Mutational analysis of a nanobody designed against an actinomycete carrier domain

The target is a carrier domain-containing protein from Actinomycetes.

Target sequence: MTPAEIAALMREITEVDEIGVDDDFFHAGGKSWDALSLLVILAERSDVKLSLLDVFHTRTPSRLADLIAHRSVTER

Starting nanobody, numbered sequentially along the chain: QVQLVESGGGLVQAEGSLRLSCLVSGDISSNYVLGWYRQAPGKQREFVARIFPGDITGYADSVRGRFTISKDNSKKTLYLQMGSLQPEDTAVYYCRLIGPSFYWGQGTQVTVSS

In silico complex, binder last:
Amino acid sequence: MTPAEIAALMREITEVDEIGVDDDFFHAGGKSWDALSLLVILAERSDVKLSLLDVFHTRTPSRLADLIAHRSVTER
Amino acid sequence: QVQLVESGGGLVQAEGSLRLSCLVSGDISSNYVLGWYRQAPGKQREFVARIFPGDITGYADSVRGRFTISKDNSKKTLYLQMGSLQPEDTAVYYCRLIGPSFYWGQGTQVTVSS
């Protein structure tokens, strides 16, 4: 998953058009329900396990993409 | 492809009840989120309720305690039970699927008269 792909998912879920790859999902208008919806989608698109805390700690598409990439290498 | 078809809308008196249905058809992956949204005249579309895998539910503050989202997997149907309806609940109600792709239904009109 790239930062751009994650940002696009966040925009679709929240209907907030201005979420970029370095924007804080929650400051941009994302709610806990939106974060949970994002996790459902990401679980279908990646082999890595993610939690709501992972979204809270990373906050941005770029940092979440980095976390996913790191876990993909270490969880083989 | 997935198709979403809403039904159950109509005219109802204030304090009345309605149940909306959304039939989900097509090729569906194992995990997805279903929800209800609504759009009143002159307003932006707003979130009403979502149901997640494992039957976890969430509601907008304006409908909490009055509306109940549920689903019947055997009938592939999402429901919104609406109680204590008020004129401000008047809107077109949309079903939404959030998954590998995103889908909207065409909407069903709910009109609550005073």
């Amino acid at each position: 998953m790239t930062p751009a792909e994650i940002a696009a998912l966040m925009r679709e879920i929240t209907e907030v058009d201005e979420i970029g790859v370095d924007d804080d999902f929650f400051h941009a208008g994302g709610k806990s329900w939106d974060a949970l919806s994002l996790l459902v989608i990401l679980a279908e698109r990646s082999d890595v396990k993610l939690s709501l805390l992972d979204v809270f700690h990373t906050r941005t598409p770029s940092r979440l993409a980095d976390l996913i990439a790191h876990r993909s290498v270490t969880e083989r | 492809q997935v198709q979403l078809v809403e039904s159950g809308g109509g005219l109802v008196q204030a304090e009345g009840s309605l149940r909306l249905s959304c039939l989900v058809s097509g090729d569906i992956s194992s995990n997805y989120v279903l929800g209800w949204y609504r759009q009143a005249p002159g307003k932006q579309r707003e979130f009403v309720a979502r149901i997640f895998p494992g039957d976890i539910t969430g509601y907008a503050d304006s409908v909490r305690g009055r509306f109940t989202i549920s689903k019947d997997n055997s009938k592939k149907t999402l429901y919104l039970q609406m109680g204590s309806l008020q004129p401000e609940d008047t809107a077109v109600y949309y079903c939404r699927l959030i998954g590998p792709s995103f889908y909207w239904g065409q909407g069903t009109q709910v009109t609550v008269s005073s």

All structures and binding outcomes here come from computational prediction, and none from measurement.

1. The first candidate changes serine 30 to threonine in CDR1, where the serine hydrogen-bonds to the target's Glu44. With this mutation, the binder is predicted to track the incumbent, here the starting design, closely. Thr30 makes no consistent contact with the target, which suggests that the hydrogen bond contributes little. Serine is kept.

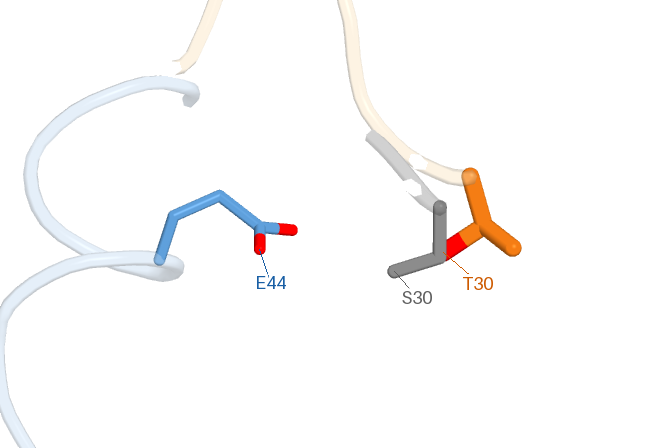
Serine 30 to threonine beside the target's Glu44, with the old side chain in gray, the new one in orange and target residues in blue. Only one of the repeated predictions is pictured each time, with dashes for its possible hydrogen bonds; some don't hold up in repeat predictions, and the text doesn't count them.

2. Proline 53, in CDR2, rests against the target's Val40 and is changed to alanine. The computed result is much weaker binding, and no reliable bound arrangement emerges. The proline ring may matter both as a nonpolar surface and as a restraint on the loop's shape. Proline stays.

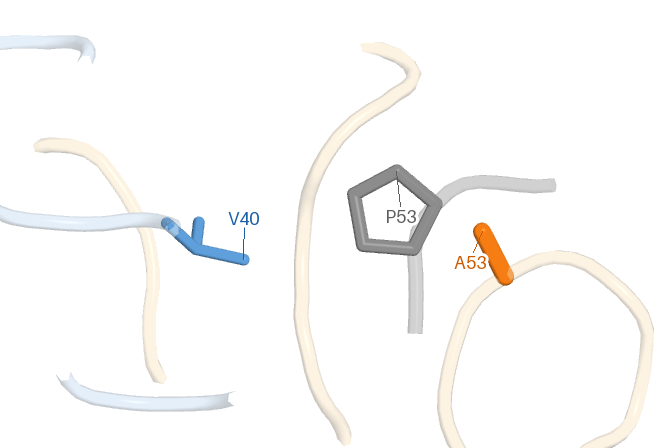
Proline 53 to alanine, with the target's Val40.

3. The next mutation is tyrosine 32 to methionine, at a CDR1 position that only grazes the target's Val40. The prediction finds it inconsequential. Met32 has no stable target contact, while the binder's Pro100 gains packing against the target's Glu44 and its Val33 loses contact with the target's Ser37. The aromatic ring seems peripheral to the interface, and the incumbent stands.

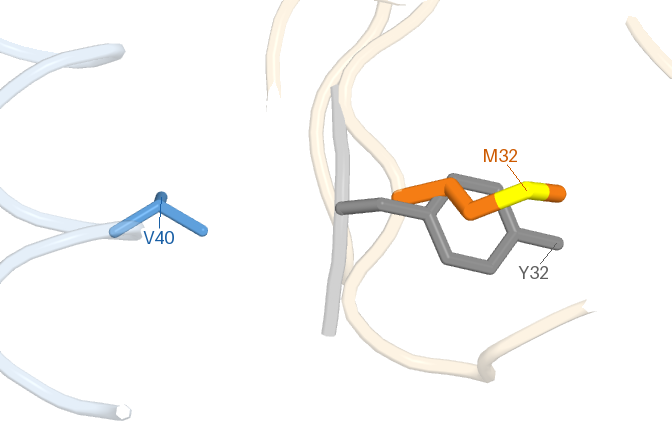
Tyrosine 32 to methionine, with the target's Val40.

4. Isoleucine 56, a CDR2 residue with no persistent target contact, becomes leucine. Predicted affinity stays about level with the incumbent's. Leu56 brushes the target's Leu36, probably too lightly for this exchange of similar nonpolar side chains to matter. The mutation is not adopted.

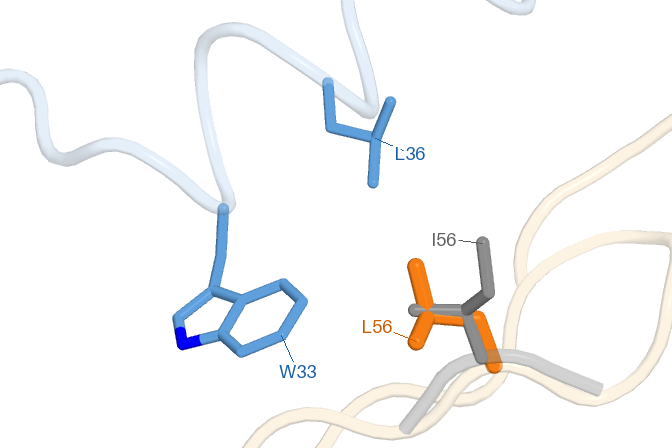
Isoleucine 56 to leucine, with the target's Trp33 and Leu36.

5. In CDR3, glycine 99 lies in marginal contact with the target's Ile41 and is changed to aspartate. Modelled binding is severely impaired, and the candidate cannot be placed on the target with confidence. A carboxylate would plausibly be ill suited beside the target's nonpolar Val40 and Ile41, and its Glu44 could add repulsion. The incumbent is unchanged.

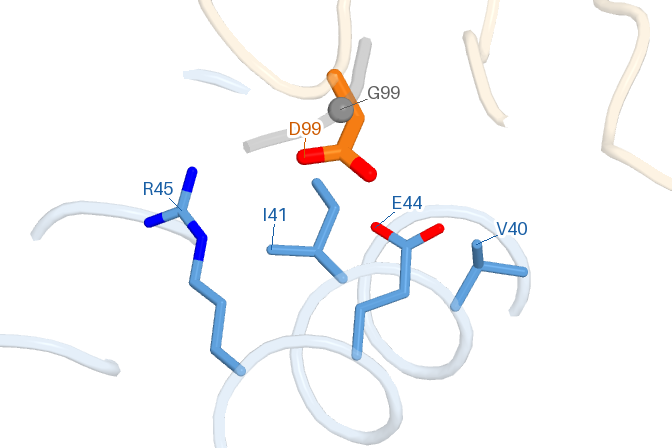
Glycine 99 to aspartate, with the target's Val40, Ile41, Glu44 and Arg45.

6. This candidate changes serine 101 to asparagine, at a CDR3 position that does not regularly touch the target. With asparagine in place, the binder is expected to perform much like the incumbent. Asn101 also stays clear of the target, which may explain the tolerance. The binder's Asn31 gains a backbone hydrogen bond to the target's Glu44 without evident benefit, and serine is retained.

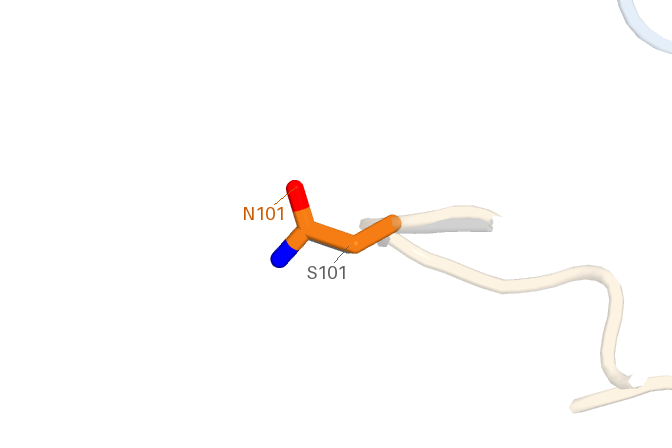
Serine 101 to asparagine, with no target residue near enough to be drawn.

7. Phenylalanine 52, in CDR2, lies against the target's Trp33, Leu36 and Ser37 and is changed to serine. The calculation gives far weaker binding and no dependable model of the complex. A small polar side chain presumably cannot cover the largely nonpolar helical surface that the ring occupies. Phe52 remains.

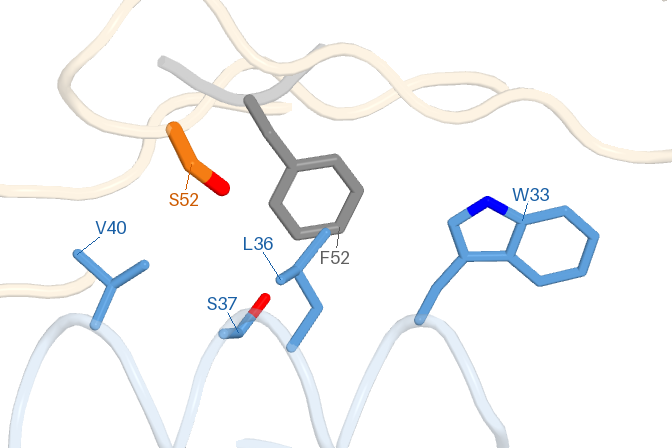
Phenylalanine 52 to serine, with the target's Trp33, Leu36, Ser37 and Val40.

8. The mutation of phenylalanine 102 to alanine concerns a CDR3 residue that contacts the target's Leu9, Glu12, Ile13 and Ile41. It is predicted to be strongly detrimental, leaving the binding mode unresolved. The ring bridges two helical segments of the target, and a methyl group probably leaves most of that space empty. The candidate is set aside.

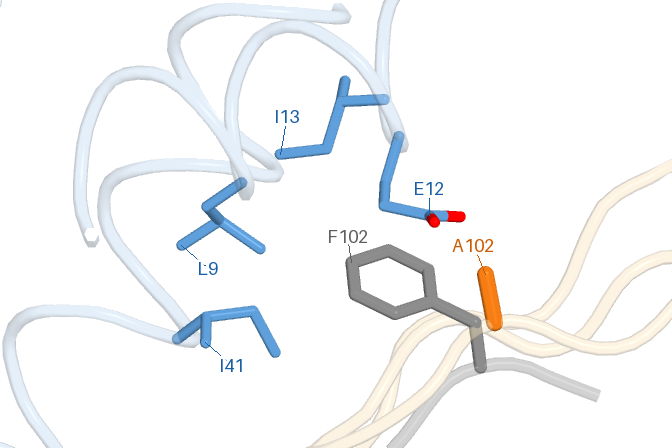
Phenylalanine 102 to alanine, with the target's Leu9, Glu12, Ile13 and Ile41.

9. Glycine 58, in CDR2, makes only glancing contact with the target's Trp33 and is changed to phenylalanine. Predicted affinity rises relative to the incumbent. Phe58 packs against both Trp33 and Leu36 of the target, so the gain likely comes from burying nonpolar surface that glycine, lacking a side chain, leaves open. This candidate becomes the incumbent.

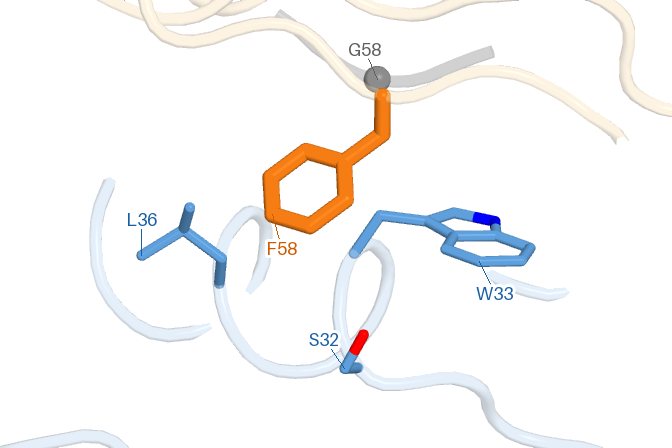
Glycine 58 to phenylalanine, with the target's Ser32, Trp33 and Leu36.

10. With Phe58 carried forward, phenylalanine 102 is changed to leucine at its site among the target's Leu9, Glu12, Ile13 and Ile41. Computed binding is greatly impaired. Leu102 reaches only Glu12 and Ile41, and the binder's Arg96 loses its salt bridge to Glu12, although its Pro100 gains contact with the target's Glu44. Hydrophobicity alone appears insufficient without the ring's size and shape. The incumbent holds.

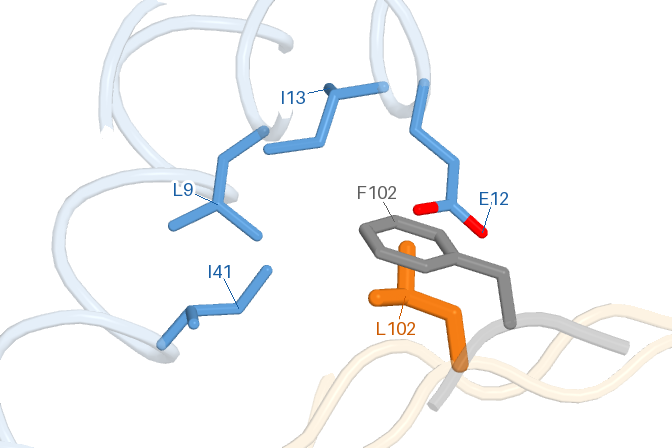
Phenylalanine 102 to leucine, with the target's Leu9, Glu12, Ile13 and Ile41.

11. Arginine 96, in CDR3, forms a salt bridge with the target's Glu12 and hydrogen-bonds to the backbone of Glu12 and Ile13. It is changed to asparagine. Carrying this mutation, the binder is predicted to fall far short of the incumbent, with no trustworthy bound structure. Asparagine is neutral and shorter, so it probably supplies neither the charge nor the reach these interactions need. Arginine is kept.

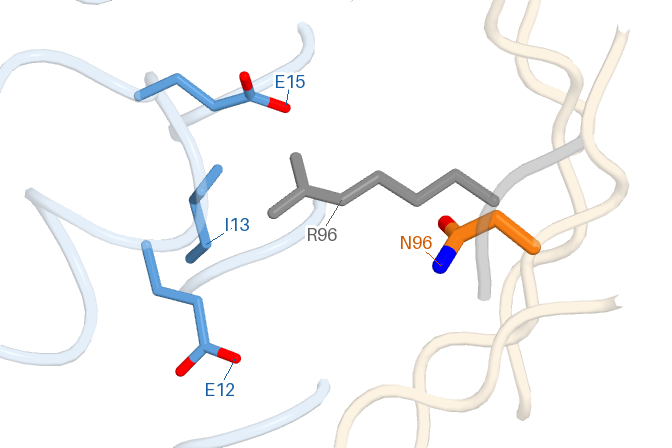
Arginine 96 to asparagine, with the target's Glu12, Ile13 and Glu15.

12. The next candidate changes phenylalanine 102 to glutamate, again at the ring that meets the target's Leu9, Glu12, Ile13 and Ile41. Much weaker binding is computed, and the nanobody finds no convincing position on the target. Beyond removing the ring, the mutation would put a negative charge among nonpolar side chains and next to Glu12, a likely further penalty. It is discarded.

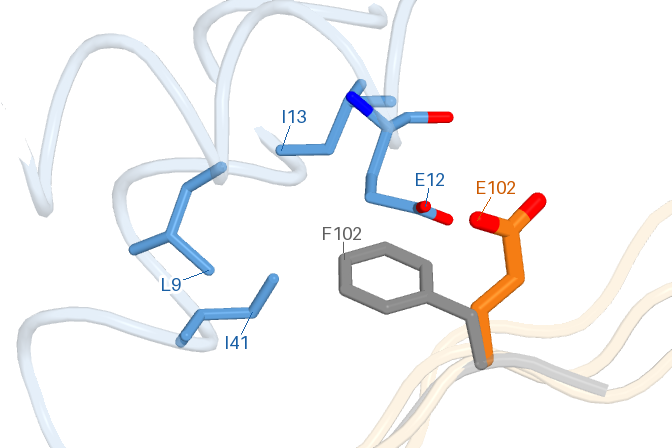
Phenylalanine 102 to glutamate, laid onto the earlier design's pose, with the target's Leu9, Glu12, Ile13 and Ile41.

13. Phenylalanine 52, which covers the target's Trp33, Leu36 and Ser37, is now changed to valine. The modelled effect is highly unfavorable, and the geometry of the complex is uncertain. Since nonpolar valine fares poorly just as serine does, the position seems to need the breadth of an aromatic ring. The incumbent keeps Phe52.

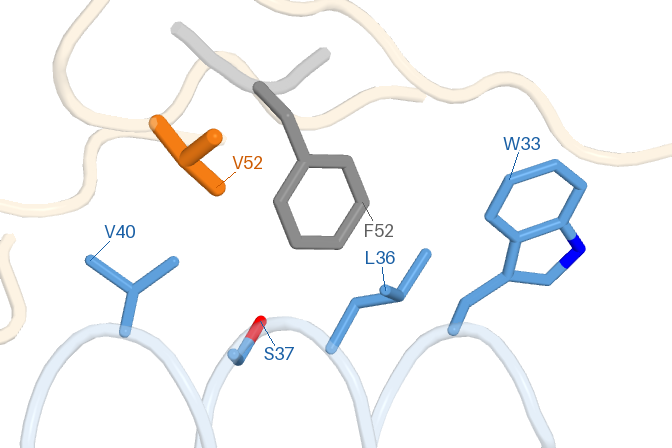
Phenylalanine 52 to valine, with the target's Trp33, Leu36, Ser37 and Val40.

14. Here the mutation is phenylalanine 102 to proline, replacing the side chain in contact with the target's Leu9, Glu12, Ile13 and Ile41. Predicted affinity falls steeply. Pro102 touches only Glu12. In the binder, Arg96 loses its hydrogen bond to the Ile13 backbone, Ile98 leaves Ile41, and the Pro100 backbone no longer bonds to the target's Arg45. New packing of the binder's Pro53 on the target's Val40, and of Pro100 on Leu9, apparently cannot compensate for the missing aromatic ring and the disturbed loop. Phenylalanine stays.

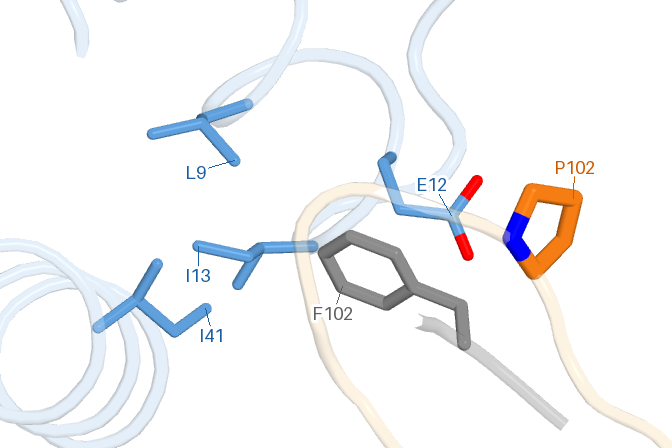
Phenylalanine 102 to proline, with the target's Leu9, Glu12, Ile13 and Ile41.

15. Isoleucine 98, in CDR3, sits against the target's Ile41 and is changed to glycine. Binding is predicted to be heavily impaired, and no credible complex is obtained. Glycine removes a nonpolar side chain and, next to the binder's Gly99, may also leave the loop too flexible. The mutation is not carried forward.

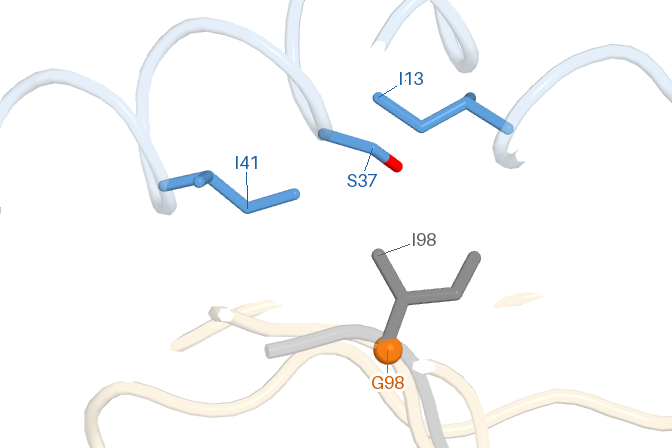
Isoleucine 98 to glycine, laid onto the earlier design's pose, with the target's Ile13, Ser37 and Ile41.

16. This candidate changes glycine 99 to alanine, where the glycine just reaches the target's Ile41. With alanine included, the binder is predicted to outbind the incumbent. Ala99 packs against the target's Val40 and Ile41, and its methyl group plausibly fills a small nonpolar gap without the charge that aspartate brings. The gain comes even though the binder's Ile98 loses contact with Ile41 and hydrogen bonds lapse from its Asn31 to the target's Glu44 and from its Pro100 backbone to the target's Arg45. Ala99 joins Phe58 in the new incumbent.

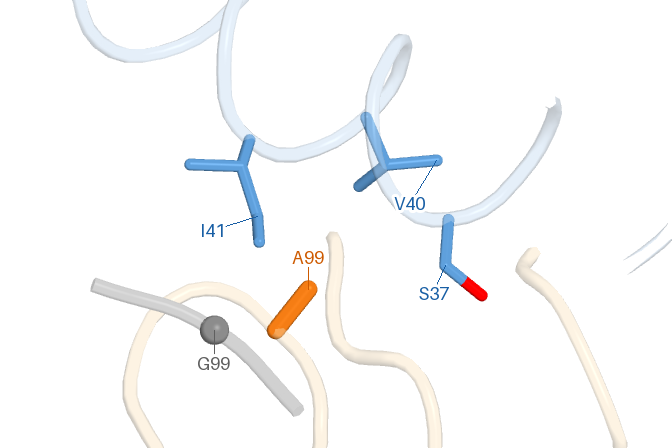
Glycine 99 to alanine, with the target's Ser37, Val40 and Ile41.

17. Proline 100, in CDR3, now rests on the target's Glu44 and is changed to arginine. The computed binding is far weaker. Arg100 packs against the target's Glu44 and Arg45, hydrogen-bonds to the Glu44 backbone and bonds to Arg45 through its own backbone, while the binder's Ser29 also meets Glu44. However, Ala99 loses the target's Val40 and Ile41, and Phe58 loses its Leu36. The added contacts seem a poor trade for this nonpolar packing, which proline may support by stiffening the loop. Pro100 is retained.

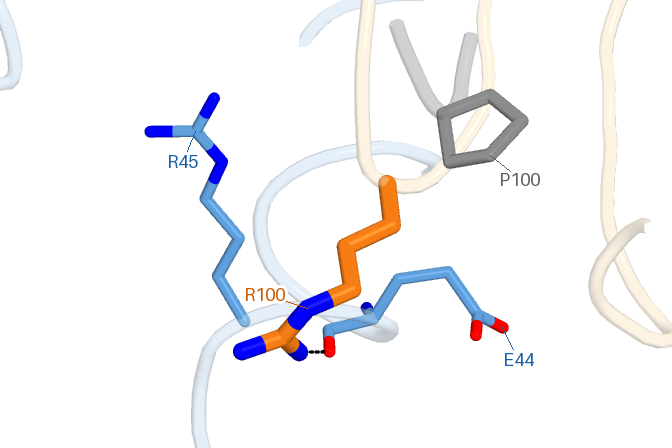
Proline 100 to arginine, with the target's Glu44 and Arg45.

18. Alanine 99, which lies against the target's Val40 and Ile41, is changed to proline. The prediction rates this as very detrimental and yields no well-defined complex. Although nonpolar, proline is bulkier and restricts the backbone, and directly before the binder's Pro100 it may force CDR3 out of shape. Alanine stays.

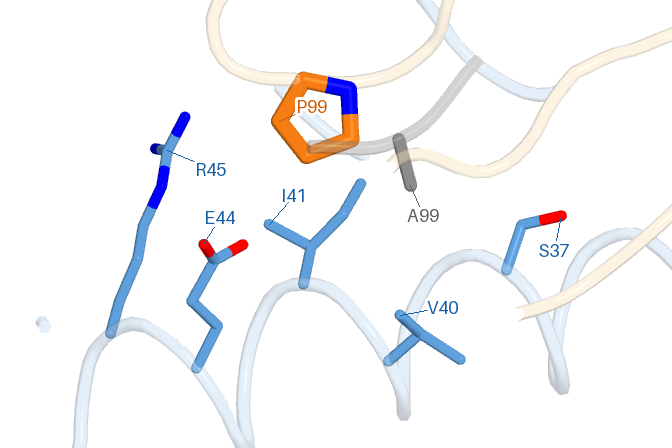
Alanine 99 to proline, with the target's Ser37, Val40, Ile41, Glu44 and Arg45.

The best design is candidate 16, which combines glycine 58 to phenylalanine with glycine 99 to alanine. It is predicted to bind far better than the starting nanobody, and its interface is modelled with moderate confidence.

Final sequence: QVQLVESGGGLVQAEGSLRLSCLVSGDISSNYVLGWYRQAPGKQREFVARIFPGDITFYADSVRGRFTISKDNSKKTLYLQMGSLQPEDTAVYYCRLIAPSFYWGQGTQVTVSS

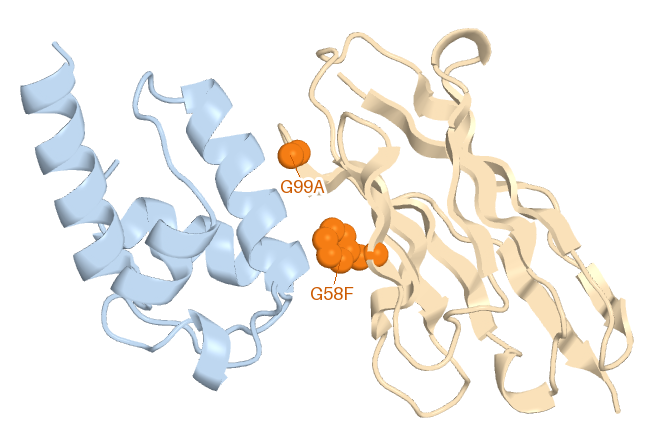
The whole final complex, with the target in pale blue, the binder in pale orange and the side chains that differ from the start as orange spheres.

The predictions favor a binder that covers the target's nonpolar helical surfaces with closely fitting side chains. They favor aromatic rings at binder positions 52 and 58, over the target's Trp33 and Leu36, and at 102, among its Leu9, Glu12, Ile13 and Ile41. Position 99 does best with a small nonpolar side chain against the target's Val40 and Ile41, and position 96 with a long positive one at its Glu12. The binder's Pro53, Ile98 and Pro100 are worth keeping. The first two make no notable target contact in the final model, so their value may lie in shaping the loops.

Other binder contacts persist but are untested by mutation. Arg50 engages the target's Asp34, Ser37 and Trp33 backbone, and Val33 meets its Val40. In the framework, Phe47 lies on the target's Trp33, Arg45 forms a salt bridge with its Glu15, and Trp104 packs against the same glutamate.

Binder positions 30, 32, 56 and 101 tolerate the substitutions tried, without predicted gain. The predictions argue against smaller or charged replacements for Phe52 or Phe102, losing the charge and reach of Arg96, placing aspartate or proline at 99, and adding polar contacts near the target's Glu44 at the expense of nonpolar packing.